# Nanobody mutations against a helix-turn-helix protein

The target is a helix-turn-helix domain-containing protein from Gammaproteobacteria.

Target sequence: MAKAKEHGVKFGRPTKRTDEIDLEIYNKRKEGVPIGQLAKDYDLGSATIYRILNDVFEKVSTEATKLSLG

Starting nanobody, numbered sequentially rather than by an antibody scheme: QVQLVESGGGSVQAGGSLRLSCAASGSISSYIAMGWFRQAPGKEREGVAALSRDNYELYYANSVKGRFTVSLDNAKNTVYLQMNSLKPEDTALYYCAANRRPPPNPLSSSSYAYWGQGTQVTVSA

Folding the sequences together gives this model.
Amino acid sequence: MAKAKEHGVKFGRPTKRTDEIDLEIYNKRKEGVPIGQLAKDYDLGSATIYRILNDVFEKVSTEATKLSLG
Amino acid sequence: QVQLVESGGGSVQAGGSLRLSCAASGSISSYIAMGWFRQAPGKEREGVAALSRDNYELYYANSVKGRFTVSLDNAKNTVYLQMNSLKPEDTALYYCAANRRPPPNPLSSSSYAYWGQGTQVTVSA
């Protein structure tokens, strides 16, 4: 019997993305890891990987602007 | 169908700061590259700052490094150019540009398909 459907019972972990995990994905992408491999490695959809990357990129760019205002 | 609208231009004295905004119609994340360009009277349009989602890098012309930064607000579909320590030679019409594909040179105007109408920045001595 396939158990994959049963432990999908709780999606308590669909929001287990943390800033650390998102940053890890971002850094791996910058090192050249393909989107499809990231989706596989983190068990996420490709659209979710793109959303994470775009969110982290926004944060990085905003932080760079804050640091330059000195 | 793409519209880019710049705002935030104005007059400021040397040493001052301005923040330009570029609001995009549609989803800004669909543009792999976005950039800021400027054209002063009698000069060719030049790249100032850009970002690329292909490699998640920011790019700056040497003349503005350390003074200008580009940043994103994805929720507002907006790209910003923060301009600090402004000089009279920064006086120009500033344009926002975008492209759906990664450009070979993010600071080259020929790499961009979509352009705003520009916002004027004037820096007095």

All structures and binding effects described here come from computation, not measurement.

Round 1. Q: How do S29A in CDR1 and Y56R and L58N in CDR2 affect the starting design?
A: Predicted binding is greatly reduced. Originally, binder Tyr56 lies against target Tyr26, Arg29, Leu53 and Phe57, binder Leu58 meets Phe57 and Ser61, and binder Ser29 grazes Asn54. The variant has no reliable pose. Polar replacements probably suit this largely hydrophobic patch poorly, though no single mutation can be blamed.

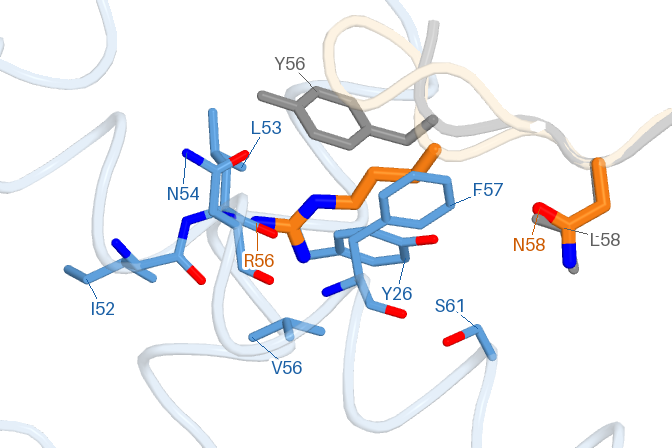
Y56R and L58N are overlaid on the earlier pose near target Tyr26, Leu53 and Phe57, with old side chains gray, new ones orange and target residues blue. In every panel, a dashed line is a polar contact in that particular model; the description keeps to bonds found in a majority of the models.

Round 2. Q: What does E57Q in CDR2 do?
A: The predicted effect is negative. Binder Glu57 forms a salt bridge with target Lys30, and with glutamine the complex is uncertain. The two side chains are similar in size, so the charge likely matters.

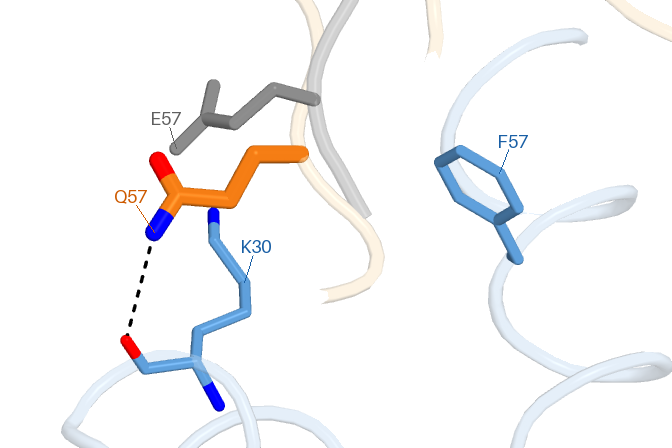
E57Q is shown with target Lys30 and Phe57.

Round 3. Q: How do S52N, R53T and N55V fare together in CDR2?
A: They come out behind in the prediction. Binder Thr53 keeps arginine's contact with target Phe57 but loses its hydrogen bond to Asn54, which bonds to binder Tyr56 instead. Binder positions 52 and 55 remain marginal, near target Phe57 and Lys30 respectively. The individual effects cannot be separated.

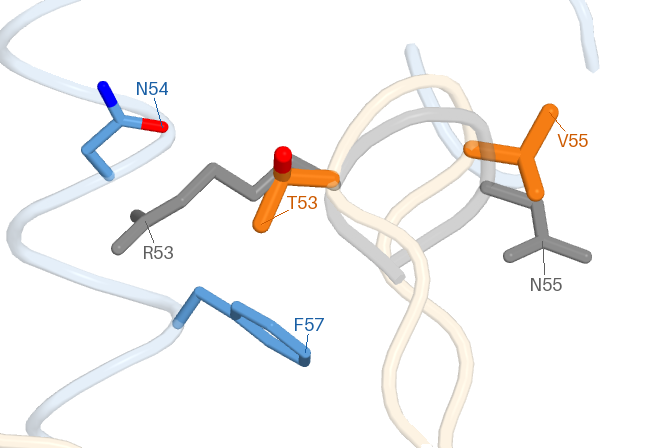
R53T and N55V appear with target Asn54 and Phe57.

Round 4. Q: What about R53S alone?
A: It brings a predicted loss. Binder Arg53 reaches both target Asn54 and Phe57, whereas the serine variant cannot be placed reliably. Serine may be too small to serve both partners.

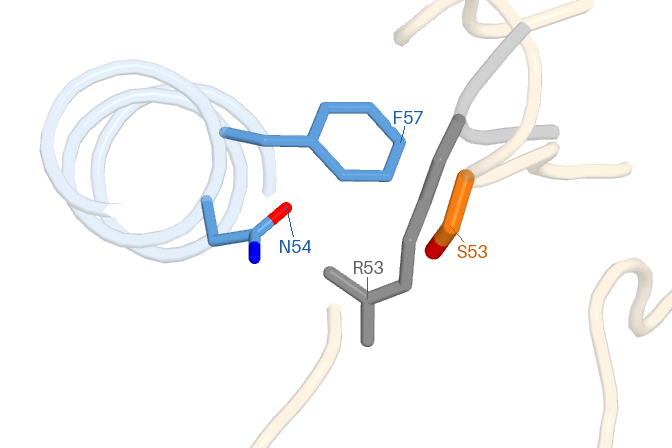
R53S is drawn beside target Asn54 and Phe57.

Round 5. Q: What follows from combining R53Y, Y56D and E57V?
A: The predicted loss is large, and no dependable pose emerges. The set replaces the binder's hydrogen-bond partner for target Asn54, its ring against Leu53 and Phe57, and its countercharge to Lys30. Any of these could contribute.

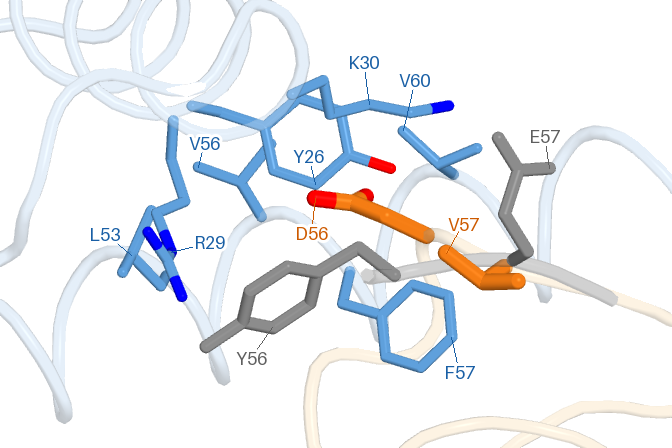
Y56D and E57V are overlaid on the earlier pose near target Tyr26, Lys30 and Phe57.

Round 6. Q: What happens with L58M in CDR2?
A: Predicted binding is reduced. Binder Leu58 rests on target Phe57 and Ser61, while methionine leaves the pose uncertain. Both are hydrophobic, so leucine's branched, less flexible shape may be the better fit.

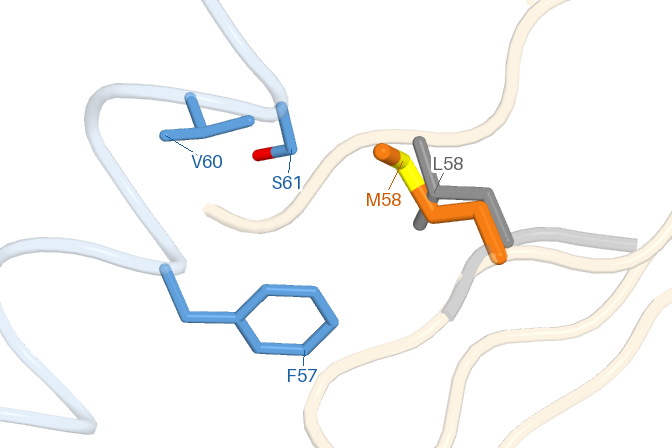
L58M is shown with target Phe57, Val60 and Ser61.

Round 7. Q: How does N55R in CDR2 compare?
A: It falls far behind in the prediction, with no reliable pose. Binder Asn55 only brushes target Lys30, so lost contacts explain little. A positive charge near target Arg29 and Lys30 may be repelled.

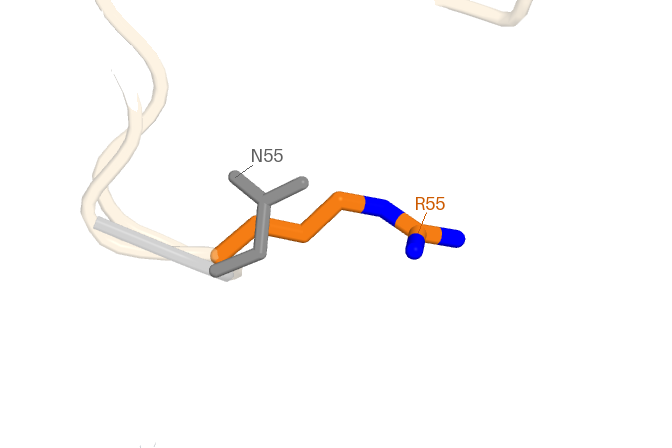
N55R is shown with no target residue close enough to draw.

Round 8. Q: What is the effect of L51E in CDR2?
A: Predicted binding is essentially unchanged. Binder Glu51 lies against target Phe57 as leucine does, perhaps through its nonpolar stem. The hydrogen bond from binder Arg53 to target Asn54 disappears, suggesting that this bond alone is not decisive. The starting design remains the current lead.

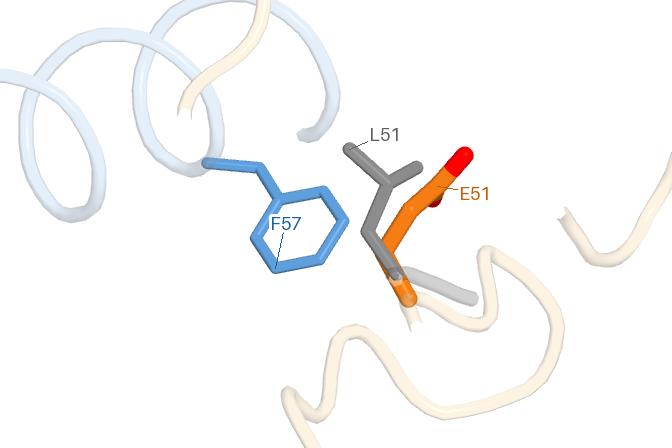
L51E appears beside target Phe57.

Round 9. Q: Where does Y56P leave the design?
A: Predicted binding drops sharply, and the pose becomes uncertain. Proline cannot match binder Tyr56's reach across target Tyr26, Arg29, Leu53 and Phe57, and it may also distort the loop.

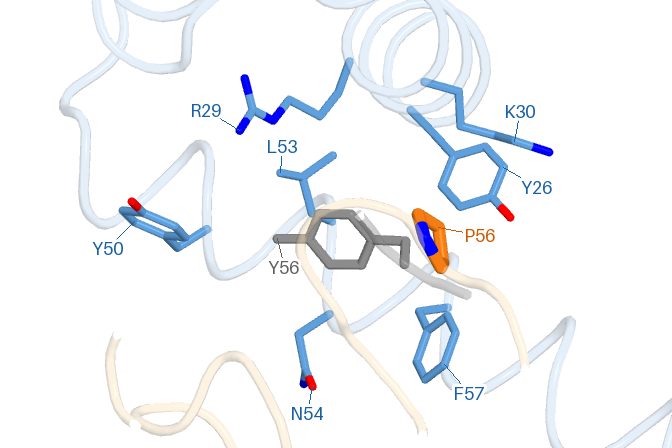
Y56P is drawn among target Tyr26, Arg29, Leu53 and Phe57.

Round 10. Q: What do L51F, D54E and N55G do together in CDR2?
A: Their predicted effect is strongly negative, leaving no trustworthy pose. In the current lead, binder Leu51 contacts target Phe57, while binder Asp54 and Asn55 only skim Arg29 and Lys30. Crowding or a looser loop is possible, but the contacts do not settle the cause.

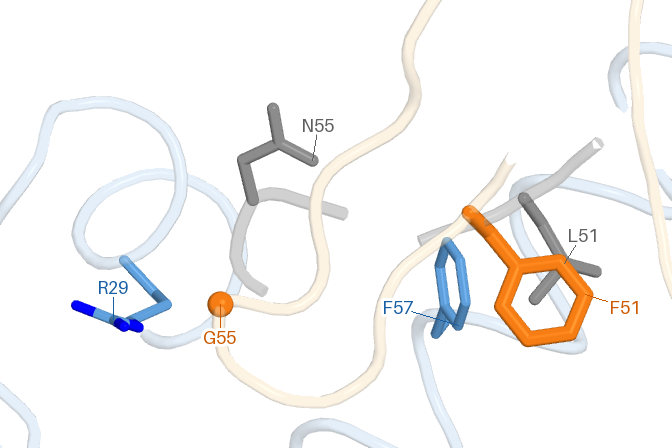
L51F and N55G are shown with target Arg29 and Phe57.

Round 11. Q: How does Y56D fare alone?
A: It gives a large predicted loss and no reliable pose. Although target Arg29 offers an opposite charge, a short, charged aspartate probably cannot replace the binder ring's packing against Leu53 and Phe57.

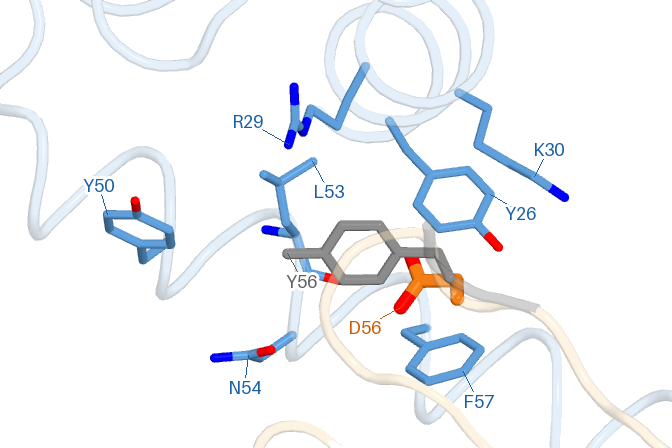
Y56D is overlaid on the earlier pose near target Arg29, Leu53 and Phe57.

Round 12. Q: What does S29T in CDR1 do?
A: Predicted binding is improved. Binder Ser29 only grazes target Asn54, but threonine settles against it. The added methyl group plausibly fills a small gap while the hydroxyl is retained. This variant becomes the current lead.

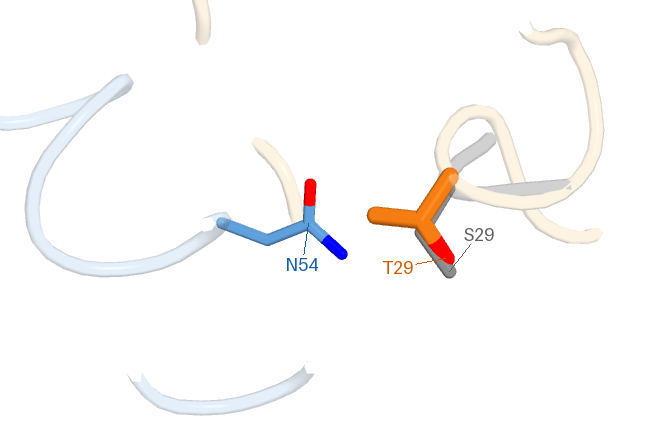
S29T is drawn beside target Asn54.

Round 13. Q: How do R53H, N55V and Y56F affect the current lead?
A: They come out ahead in the prediction. Binder His53 preserves the hydrogen bond to target Asn54 and the packing against Phe57, while binder Val55 lightly touches Arg29 and Lys30. Binder Phe56 keeps tyrosine's contacts with target Arg29, Leu53, Asn54 and Phe57, trades Tyr26 for Tyr50, and adds a backbone-mediated hydrogen bond with Lys30.

Elsewhere, binder Thr29 gains a backbone-mediated hydrogen bond with target Tyr50, and binder Leu72 loses contact with Glu58. The loops may seat better, but the credit belongs to the set, and all three mutations carry forward.

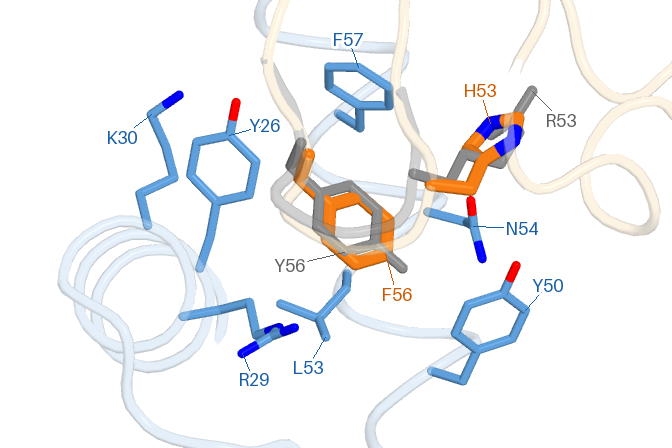
Y56F and R53H appear with target Tyr26, Arg29, Tyr50, Asn54 and Phe57.

Round 14. Q: What comes of P106L in CDR3?
A: The result is a predicted gain. Neither proline nor leucine makes steady contact with the target, so contacts do not explain it, and an indirect effect on loop shape is only a possibility. Leu106 joins the current lead.

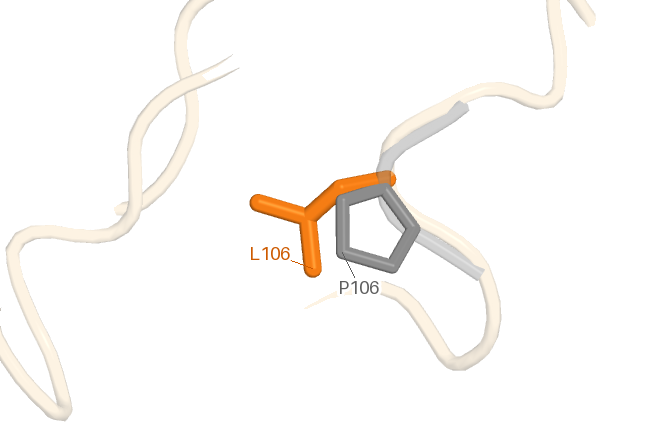
P106L is shown with no target residue near enough to include.

Round 15. Q: What does F56Q do?
A: Predicted binding is greatly reduced, and the pose is uncertain. Binder Phe56 spans target Arg29, Tyr50, Leu53, Asn54 and Phe57. A flexible, polar glutamine likely cannot cover that surface as a flat ring does.

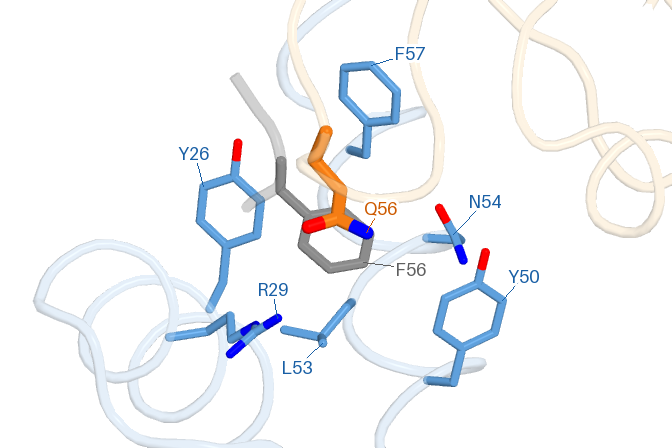
F56Q is drawn among target Arg29, Tyr50, Leu53 and Phe57.

Round 16. Q: How do S52K, D54S and F56I compare?
A: They land far behind in the prediction, without a dependable pose. In the current lead, binder Asp54 forms a salt bridge and a backbone-mediated hydrogen bond with target Arg29. The set removes that charge and the binder's Phe56 ring, and puts lysine where binder Ser52 skims target Phe57. Each change may contribute.

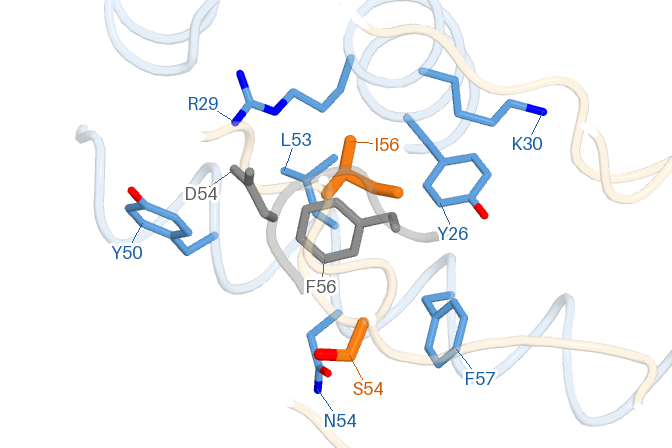
F56I and D54S are shown with target Arg29, Tyr50 and Phe57.

Round 17. Q: What is the effect of I32P in CDR1 with V55P and E57Y in CDR2?
A: The predicted effect is strongly negative, and the complex cannot be placed reliably. Tyrosine cannot replace binder Glu57's salt bridge to target Lys30. Binder Ile32 only brushes target Tyr50, as Val55 does Arg29 and Lys30, so any harm from the prolines may come through loop shape.

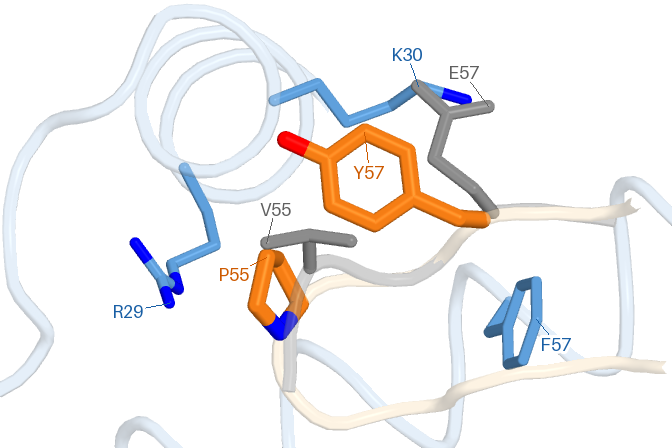
E57Y and V55P are overlaid on the earlier pose near target Arg29, Lys30 and Phe57.

The best design overall comes from round 14 and carries S29T, R53H, N55V, Y56F and P106L. Its modelled interface is confident, and its predicted gain over the start is large.

Final sequence: QVQLVESGGGSVQAGGSLRLSCAASGSITSYIAMGWFRQAPGKEREGVAALSHDVFELYYANSVKGRFTVSLDNAKNTVYLQMNSLKPEDTALYYCAANRRPPPNLLSSSSYAYWGQGTQVTVSA

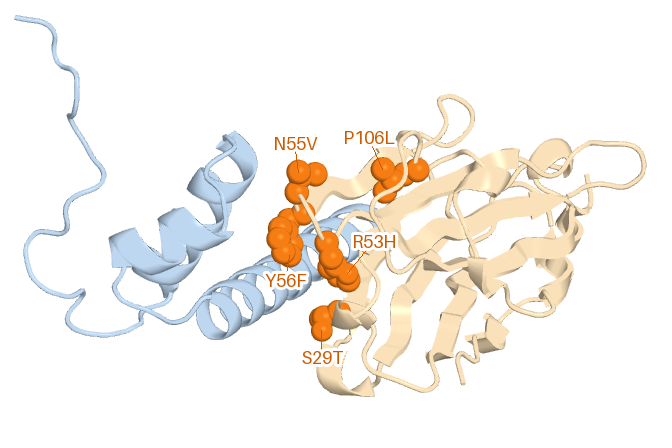
The final complex shows the target in pale blue, the binder in pale orange and side chains that differ from the start as orange spheres.

Against this target, the predictions favor a CDR2 that covers the helical surface around target Leu53 and Phe57. Binder position 56 does best with an aromatic ring, and position 58 prefers leucine to methionine. Histidine or arginine at binder position 53 can pack against target Phe57 while hydrogen bonding to Asn54, and threonine at position 29 adds packing on Asn54. Acidic binder residues at 54 and 57 pair with target Arg29 and Lys30, although only the charge at 57 is tested alone. Leucine at binder position 106 is favored for unclear reasons.

The binder's framework also contributes, through Thr69, Ser71, Leu72, Asn74, Gln82 and Asn84, which contact the target between Asn54 and Leu69. These positions are untested, as is binder Asp73, which sits near the like charge of target Glu58. Within CDR2, the predictions argue against losing the ring at 56, neutralizing 57, shrinking 53 to serine or placing arginine at 55.